Mutations in a minibinder designed against endoribonuclease YbeY

The target was endoribonuclease YbeY from Arcobacter sp. FWKO B.

Target sequence: MDLDNQTNFEFDYTLINKITNELTTQEIELIITDDITIRELNKEYRKIDKATDVLSFPLENMPNAPIGTVVISVDYIVAKAKEYGHSNDEEFALLYLHGLLHLLGYDHEVDNGEQRAKEKEIIEKLNLPKSLIIRNDD

Starting binder sequence: SLTVEERVRQRLNYHDHFAEHLAAALGVRTPEEGLAAFRALSEEEKERQRRRFAELADALGIPR

The predicted pose of the binder on its target:
């Protein structure tokens, strides 16, 4: 894991490492940043001038590089944790799981439920609160 | 040190150079075709292309 936390928030990375080990042996770059920075990335790469919770940048399996970059907004972690009654670490894990599955080629916008089924499987296997599944389904 | 935007841009630039290398090395027209041809290679041939590009990128100073 190539991890860069550019915020003043401290996280427990145990769940992040467990999620990663369930899904891939390859290196992931994870960047934790704020709404201002993620908004700039979303504008540049998605052409949407709005903050978002997570962005994923999949890369071809290149030499000595991660298979992709996941960028997460700490502001969304904290806001969603408060909204749903979860810890910051639990919401962080959910957003990371979502971003990692996107790097691995899952796409809930066009699939037959494969991404949501995989997210549920991992949440249950790691004994995370089942309310994360309900929150993830909208 | 790099900003988040510079880090993301650097990663994507490295990927673009890899795709261009594959197009040339595998005898196809576009970087997209280069990536497609690469995905069809055996794992042994994929690793050969990765090593060749890593050496080229290092020699040219293209950061990961």
């Amino acid at each position: 894991m190539d991890l860069d936390n550019q915020t003043n928030f401290e996280f427990d990375y145990t769940l992040i490492n467990k999620i990663t080990n369930e899904l891939t042996t390859q290196e992931i770059e994870l960047i934790i940043t704020d709404d201002i920075t993620i908004r700039e990335l979303n504008k540049e790469y998605r052409k949407i001038d709005k903050a978002t919770d997570v962005l994923s940048f999949p890369l071809e399996n290149m030499p000595n590089a991660p298979i992709g970059t996941v960028v997460i907004s700490v502001d969304y972690i904290v806001a969603k944790a408060k909204e749903y009654g979860h810890s910051n670490d639990e919401e962080f894990a959910l957003l990371y799981l979502h971003g990692l599955l996107h790097l691995l080629g899952y796409d809930h916008e066009v699939d037959n439920g494969e991404q949501r089924a995989k997210e549920k499987e991992i949440i249950e296997k790691l004994n995370l609160p089942k309310s994360l599944i309900i929150r993830n389904d909208d | 040190s790099l900003t988040v935007e510079e880090r993301v841009r650097q990663r994507l630039n490295y990927h673009d150079h890899f795709a261009e290398h594959l197009a040339a090395a595998l005898g196809v027209r576009t970087p997209e075709e280069g990536l497609a041809a690469f995905r069809a290679l055996s794992e042994e041939e994929k690793e050969r292309q990765r090593r060749r590009f890593a050496e080229l990128a290092d020699a040219l100073g293209i950061p990961r």

All structures and binding effects described here were computed rather than measured.

The first candidate carried E5->R, in the binder's first helix, and was predicted to bind far more strongly than the starting design. The glutamate had only grazed target E40 and L41. Arginine lay against both and formed salt bridges with target E40 and E44, while binder Y14 gained a hydrogen bond to the backbone of target P63. The closer fit probably helped, although the contribution of charge itself was not isolated. This candidate became the parent for further mutations.

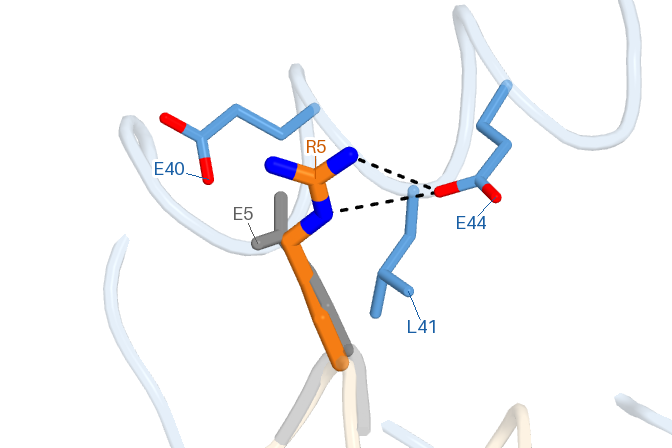
E5->R beside target E40, L41 and E44, with the old side chain gray, the new one orange and target residues blue. Each close-up shows one of several predicted models, with close polar atoms joined by dashes; the discussion ignores those that don't recur across predictions.

With R5->A/L12->W/Y14->H, the binder was predicted to fall far short of the parent. No reliable complex was obtained, so the new contacts were unknown. In the parent, these first-helix residues had engaged three separate patches of the target: R5 met E40, L41 and E44, L12 met Y45, and Y14 met M62, P63 and A65. Disturbing all three may have been too much, but no single mutation could be blamed.

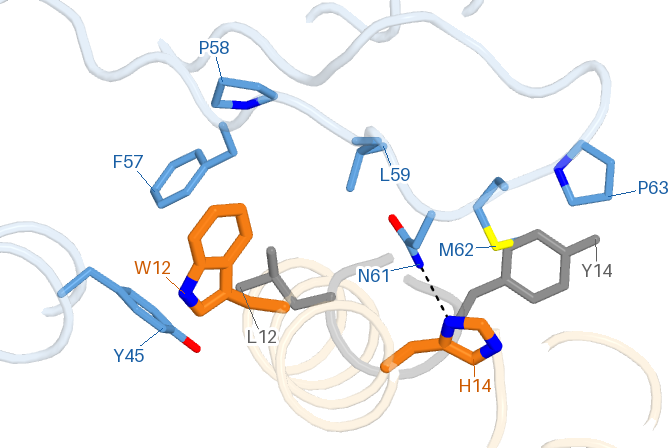
L12->W and Y14->H with target Y45, F57, P58, L59, N61, M62 and P63.

After L12->I/R50->G/A54->K, the binder showed a loss in predicted affinity. Isoleucine kept the contact with target Y45. In the binder's third helix, however, R50 had rested against target N61 and P63, and A54 against P63, whereas glycine and lysine only brushed the loop bearing those residues. Binder Y14 also lost its hydrogen bond. A looser hold on this target loop was a plausible cause.

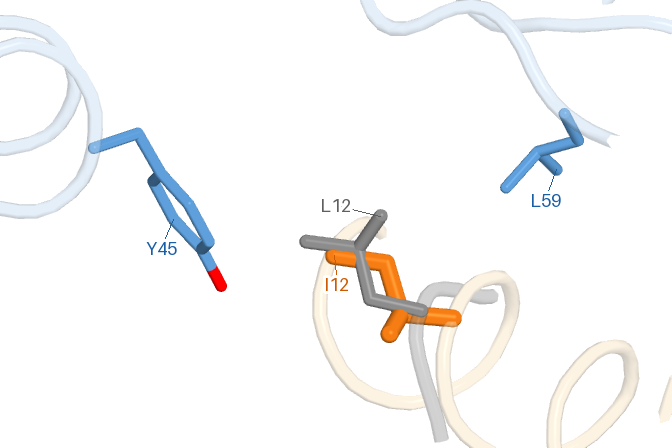
L12->I with target Y45 and L59.

Predicted affinity for the V8->Q/L35->K/R64->K candidate dropped sharply, and the binder could not be placed with confidence. In the parent, V8 sat against the hydrophobic target residues L41, Y45 and F57, L35 in the second helix touched target E60, and the terminal R64 contacted target N64. A polar amide would be expected to suit the hydrophobic patch poorly, although its effect was not separated from those of the lysines.

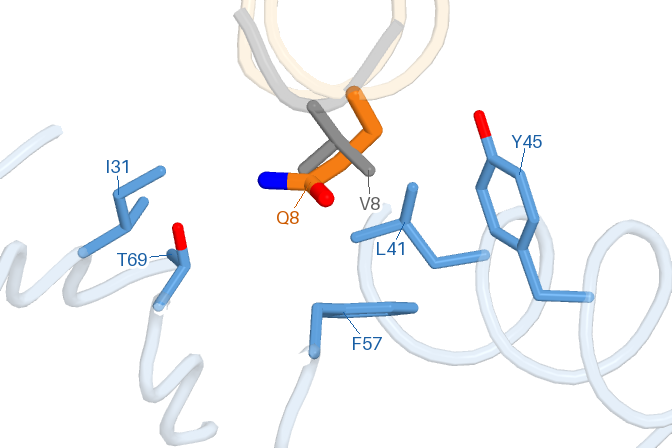
V8->Q with target I31, L41, Y45, F57 and T69.

The H15->Q candidate, altered in the first helix, was predicted to bind more strongly than the parent. Glutamine kept the histidine's contacts with target L59, E60 and M62 and added a hydrogen bond to the E60 backbone, which histidine had made in the starting design but not in the parent. The flexible amide may have reached that backbone more readily than the ring. This candidate, carrying R5 and Q15, became the parent.

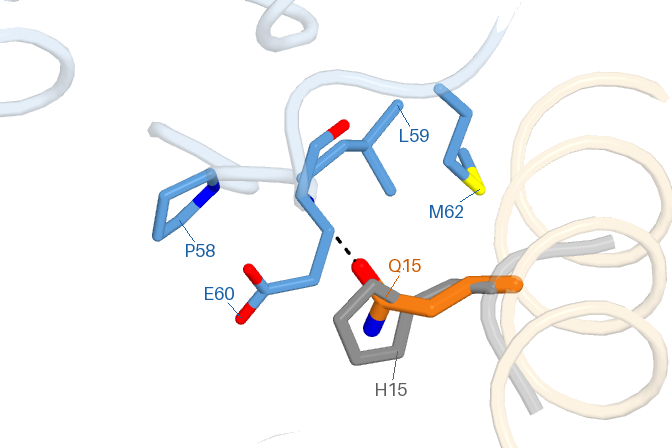
H15->Q with target P58, L59, E60 and M62.

Modeling suggested that, upon R5->K/Y14->L/R39->K, the binder lost much of its affinity. K5 kept the salt bridge to target E40 but lost E44 and L41. L14 touched only target M62, giving up the tyrosine's contact with A65 and its hydrogen bond to the P63 backbone. In the second helix, K39 lacked the arginine's salt bridge to target E60. Each replacement thus preserved charge or hydrophobic character while shedding specific interactions, and any of them could have contributed.

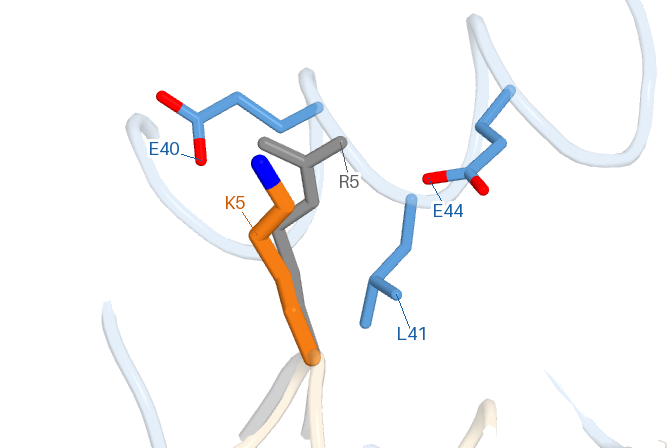
R5->K with target E40, L41 and E44.

The L12->T candidate was predicted to bind the target more weakly. Leucine had lain against target Y45, whereas threonine made no lasting contact. Nearby, binder V4 shifted from target Q6 toward L41 and V71, and binder R5 no longer lay against target E40 and L41. The short, polar side chain probably could not reach the tyrosine ring and left this part of the first helix less well seated.

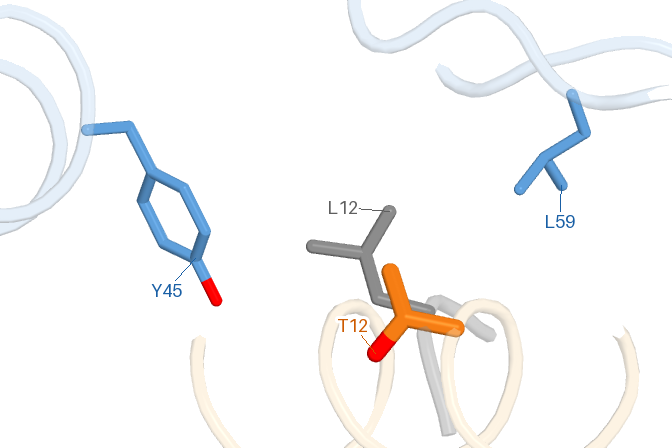
L12->T with target Y45 and L59.

With Q15->F, the modeled binder greatly underperformed the parent. Phenylalanine touched the same target residues, L59, E60 and M62, but its side chain could not hydrogen bond to the E60 backbone. The neighboring binder Y14 also lost its bond to target P63 and its contact with A65. This suggested that the site needed a polar partner for the loop backbone, which added hydrophobic bulk could not replace.

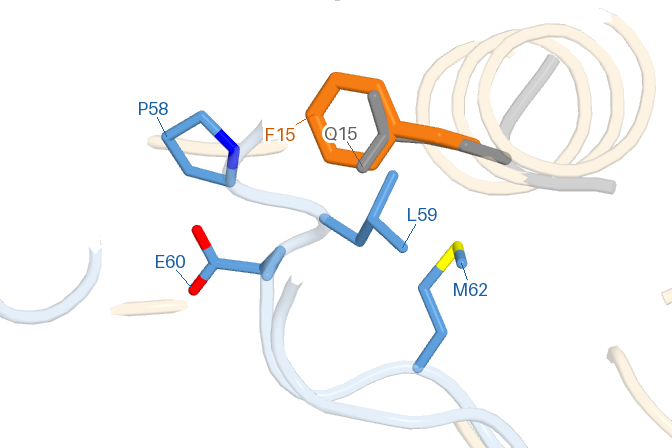
Q15->F with target P58, L59, E60 and M62.

After A54->L, predicted affinity was about level with that of the parent. Leucine kept the alanine's contact with target P63 and extended to N64, while binder R50 exchanged a contact with target N61 for one with M62. This third-helix position evidently had room for a larger side chain, but the added contact brought no clear benefit, and the mutation was not kept.

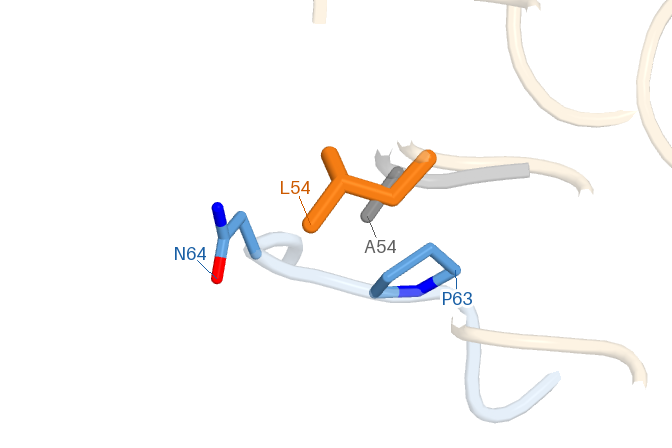
A54->L with target P63 and N64.

Predicted affinity for the V8->I/Q15->M/A54->L candidate went down. Isoleucine retained target L41, Y45 and F57 and added T69, and L54 again reached target N64. Methionine kept the glutamine's neighbors but lost the hydrogen bond to the target E60 backbone, and binder Y14 lost its bond to target P63. Because A54->L had been neutral alone and these losses resembled those with F15, methionine was the likeliest cause, although I8 could not be excluded.

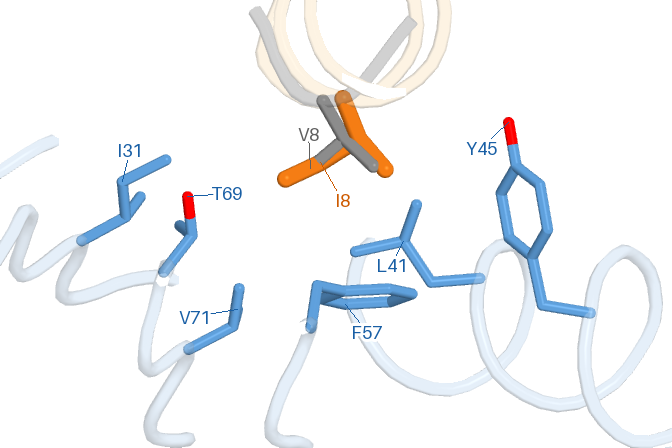
V8->I with target I31, L41, Y45, F57, T69 and V71.

The R9->A/R50->I/A54->K candidate was expected to bind far less strongly than the parent. In the first helix, alanine gave up the salt bridge to target E44. I50 touched target M62 and P63 but lost the arginine's hydrogen bond to the N61 backbone, and K54 had no steady partner where alanine had met P63. Binder Y14 again lost its hydrogen bond. As with the earlier mutations at positions 50 and 54, weakened contact with the target loop may have been responsible.

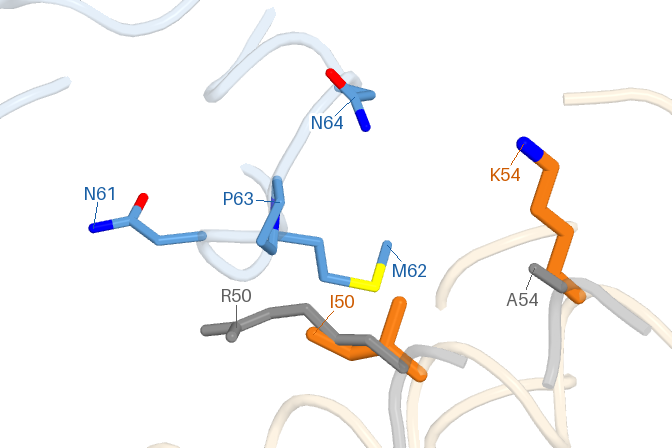
R50->I and A54->K with target N61, M62, P63 and N64.

Modeling suggested that, upon R5->D, the binder roughly retained its affinity. Aspartate lost the salt bridges to target E40 and E44 and placed a like charge near E44, but it formed a hydrogen bond to target Y45, and binder V4 moved against target L41 and V71. These gains may have offset the losses. Positive charge alone therefore could not explain the earlier advantage of arginine over glutamate. The parent kept R5.

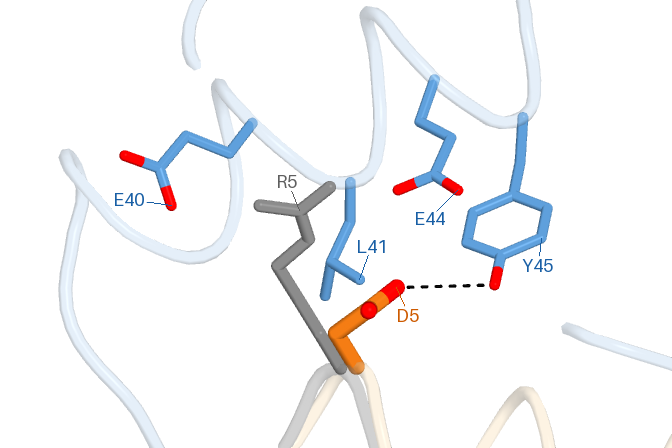
R5->D with target E40, L41, E44 and Y45.

The L12->K candidate was predicted to bind about as well as the parent. Lysine lay against target Y45, as leucine had, presumably through the hydrocarbon portion of its side chain. Taken with the threonine result, this suggested that reaching the ring mattered more than being wholly hydrophobic. The mutation was not carried forward.

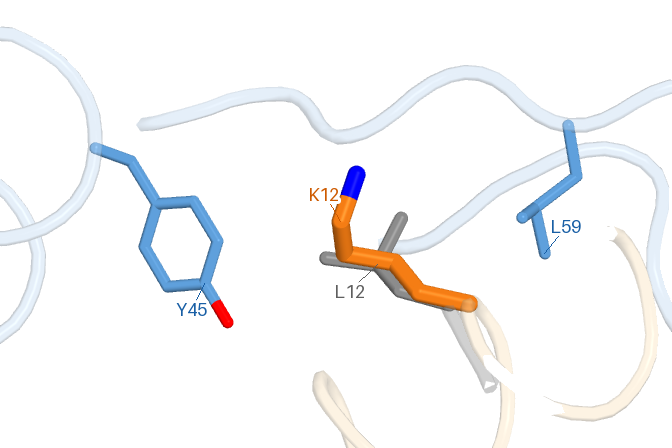
L12->K with target Y45 and L59.

With L35->N, the binder was predicted to perform far worse than the parent. Asparagine traded the leucine's contact with target E60 for a hydrogen bond to N61. Binder F18 likewise moved from target E60 toward N61 and P63, and binder Y14 lost its backbone hydrogen bond and its contact with target A65. Leucine probably helped to seat the target loop in a way that the new polar interaction could not.

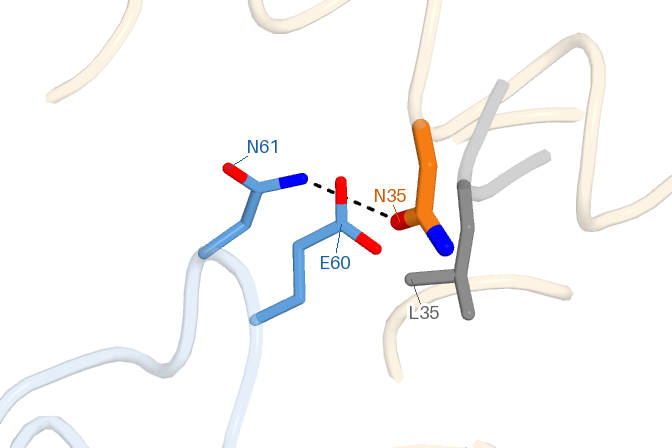
L35->N with target E60 and N61.

After V4->Q/L12->F/Q15->G, the binder showed a large loss in predicted affinity, and no dependable binding arrangement emerged. In the parent, V4 had fitted against target Q6, I31 and T37, L12 against Y45, and Q15 against L59, E60 and M62. Glycine removed a side chain already found to matter and tends to destabilize helices, but the other two mutations may have shared the responsibility.

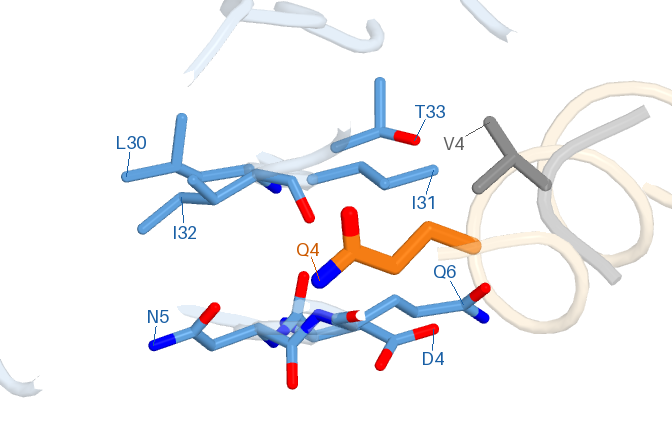
V4->Q, with the candidate overlaid on the parent's pose, beside target D4, N5, Q6, L30, I31, I32 and T33.

Predicted affinity for the R39->K candidate decreased. Lysine formed a salt bridge with target E60, just as arginine had, so the contacts did not explain the loss. The broader guanidinium group of arginine may hold the carboxylate more securely, which would also fit the absence of this bridge in the earlier candidate containing K39.

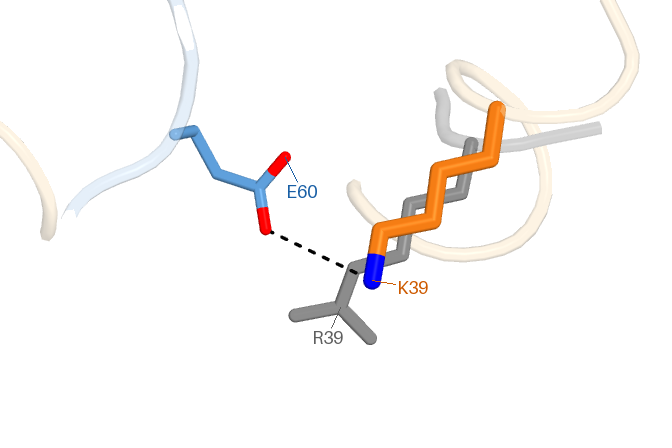
R39->K with target E60.

The R7->K/H17->A/R64->T candidate was predicted to bind more strongly than the parent. In the first helix, R7 had formed salt bridges with target D2 and E29, whereas K7 paired with target D4 and kept the contact with I31. Neither histidine nor alanine at binder position 17 steadily touched the target, and T64 met target N64 as arginine had. The contacts offered no clear reason for the gain, nor could it be assigned to one mutation. All three were carried into the new parent.

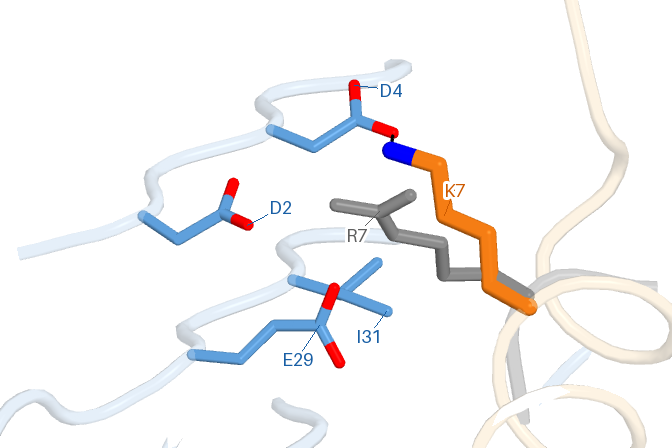
R7->K with target D2, D4, E29 and I31.

Modeling suggested that, upon R9->F, the binder's affinity was essentially unchanged. Phenylalanine lost the salt bridge to target E44 and only skimmed Y45. The bridge thus appeared dispensable, perhaps because binder R5 could also pair with E44, and its loss was unlikely to explain by itself the poor prediction for the candidate containing A9. The parent kept R9.

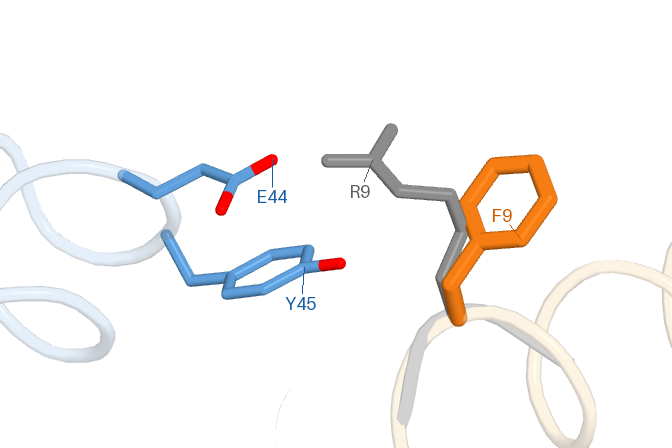
R9->F with target E44 and Y45.

The best design overall therefore carried E5->R/R7->K/H15->Q/H17->A/R64->T. Its interface was modeled with confidence, and it was predicted to bind far more strongly than the starting design.

Final binder sequence: SLTVREKVRQRLNYQDAFAEHLAAALGVRTPEEGLAAFRALSEEEKERQRRRFAELADALGIPT

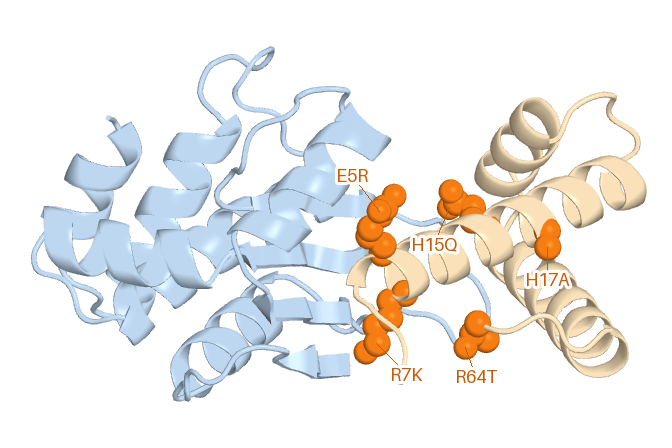
The final complex, with the target pale blue, the binder pale orange and side chains differing from the start shown as orange spheres.

Above all, the predictions favored a close hold on the target loop from L59 to P66. Binder Q15 and Y14 hydrogen bonded to the backbone at target E60 and P63, and binder R50 to that at N61, while binder F18, L35, F53 and A54 supplied nonpolar support. Arginine was preferred to lysine at binder position 39, opposite target E60. Every modeled complex that lost the Y14 hydrogen bond had lower predicted affinity than its parent.

Along the rest of the first helix, the favored design placed valines at positions 4 and 8, against target I31 and V71 and against Y45 and F57, respectively, with a side chain at position 12 long enough to reach Y45. Binder K7 and R11 met the acidic target residues D2, D4 and E29. Charge requirements were looser near target E44, where binder position 5 accepted arginine or aspartate in preference to glutamate, and position 9 tolerated phenylalanine.

The predictions argued against hydrophobic replacements for binder Q15 and short polar residues at positions 12 and 35. Combinations that replaced Y14, introduced glutamine at position 4 or 8, put a large aromatic at 12, or removed R50 while adding K54 were also disfavored, although those mutations were not examined singly.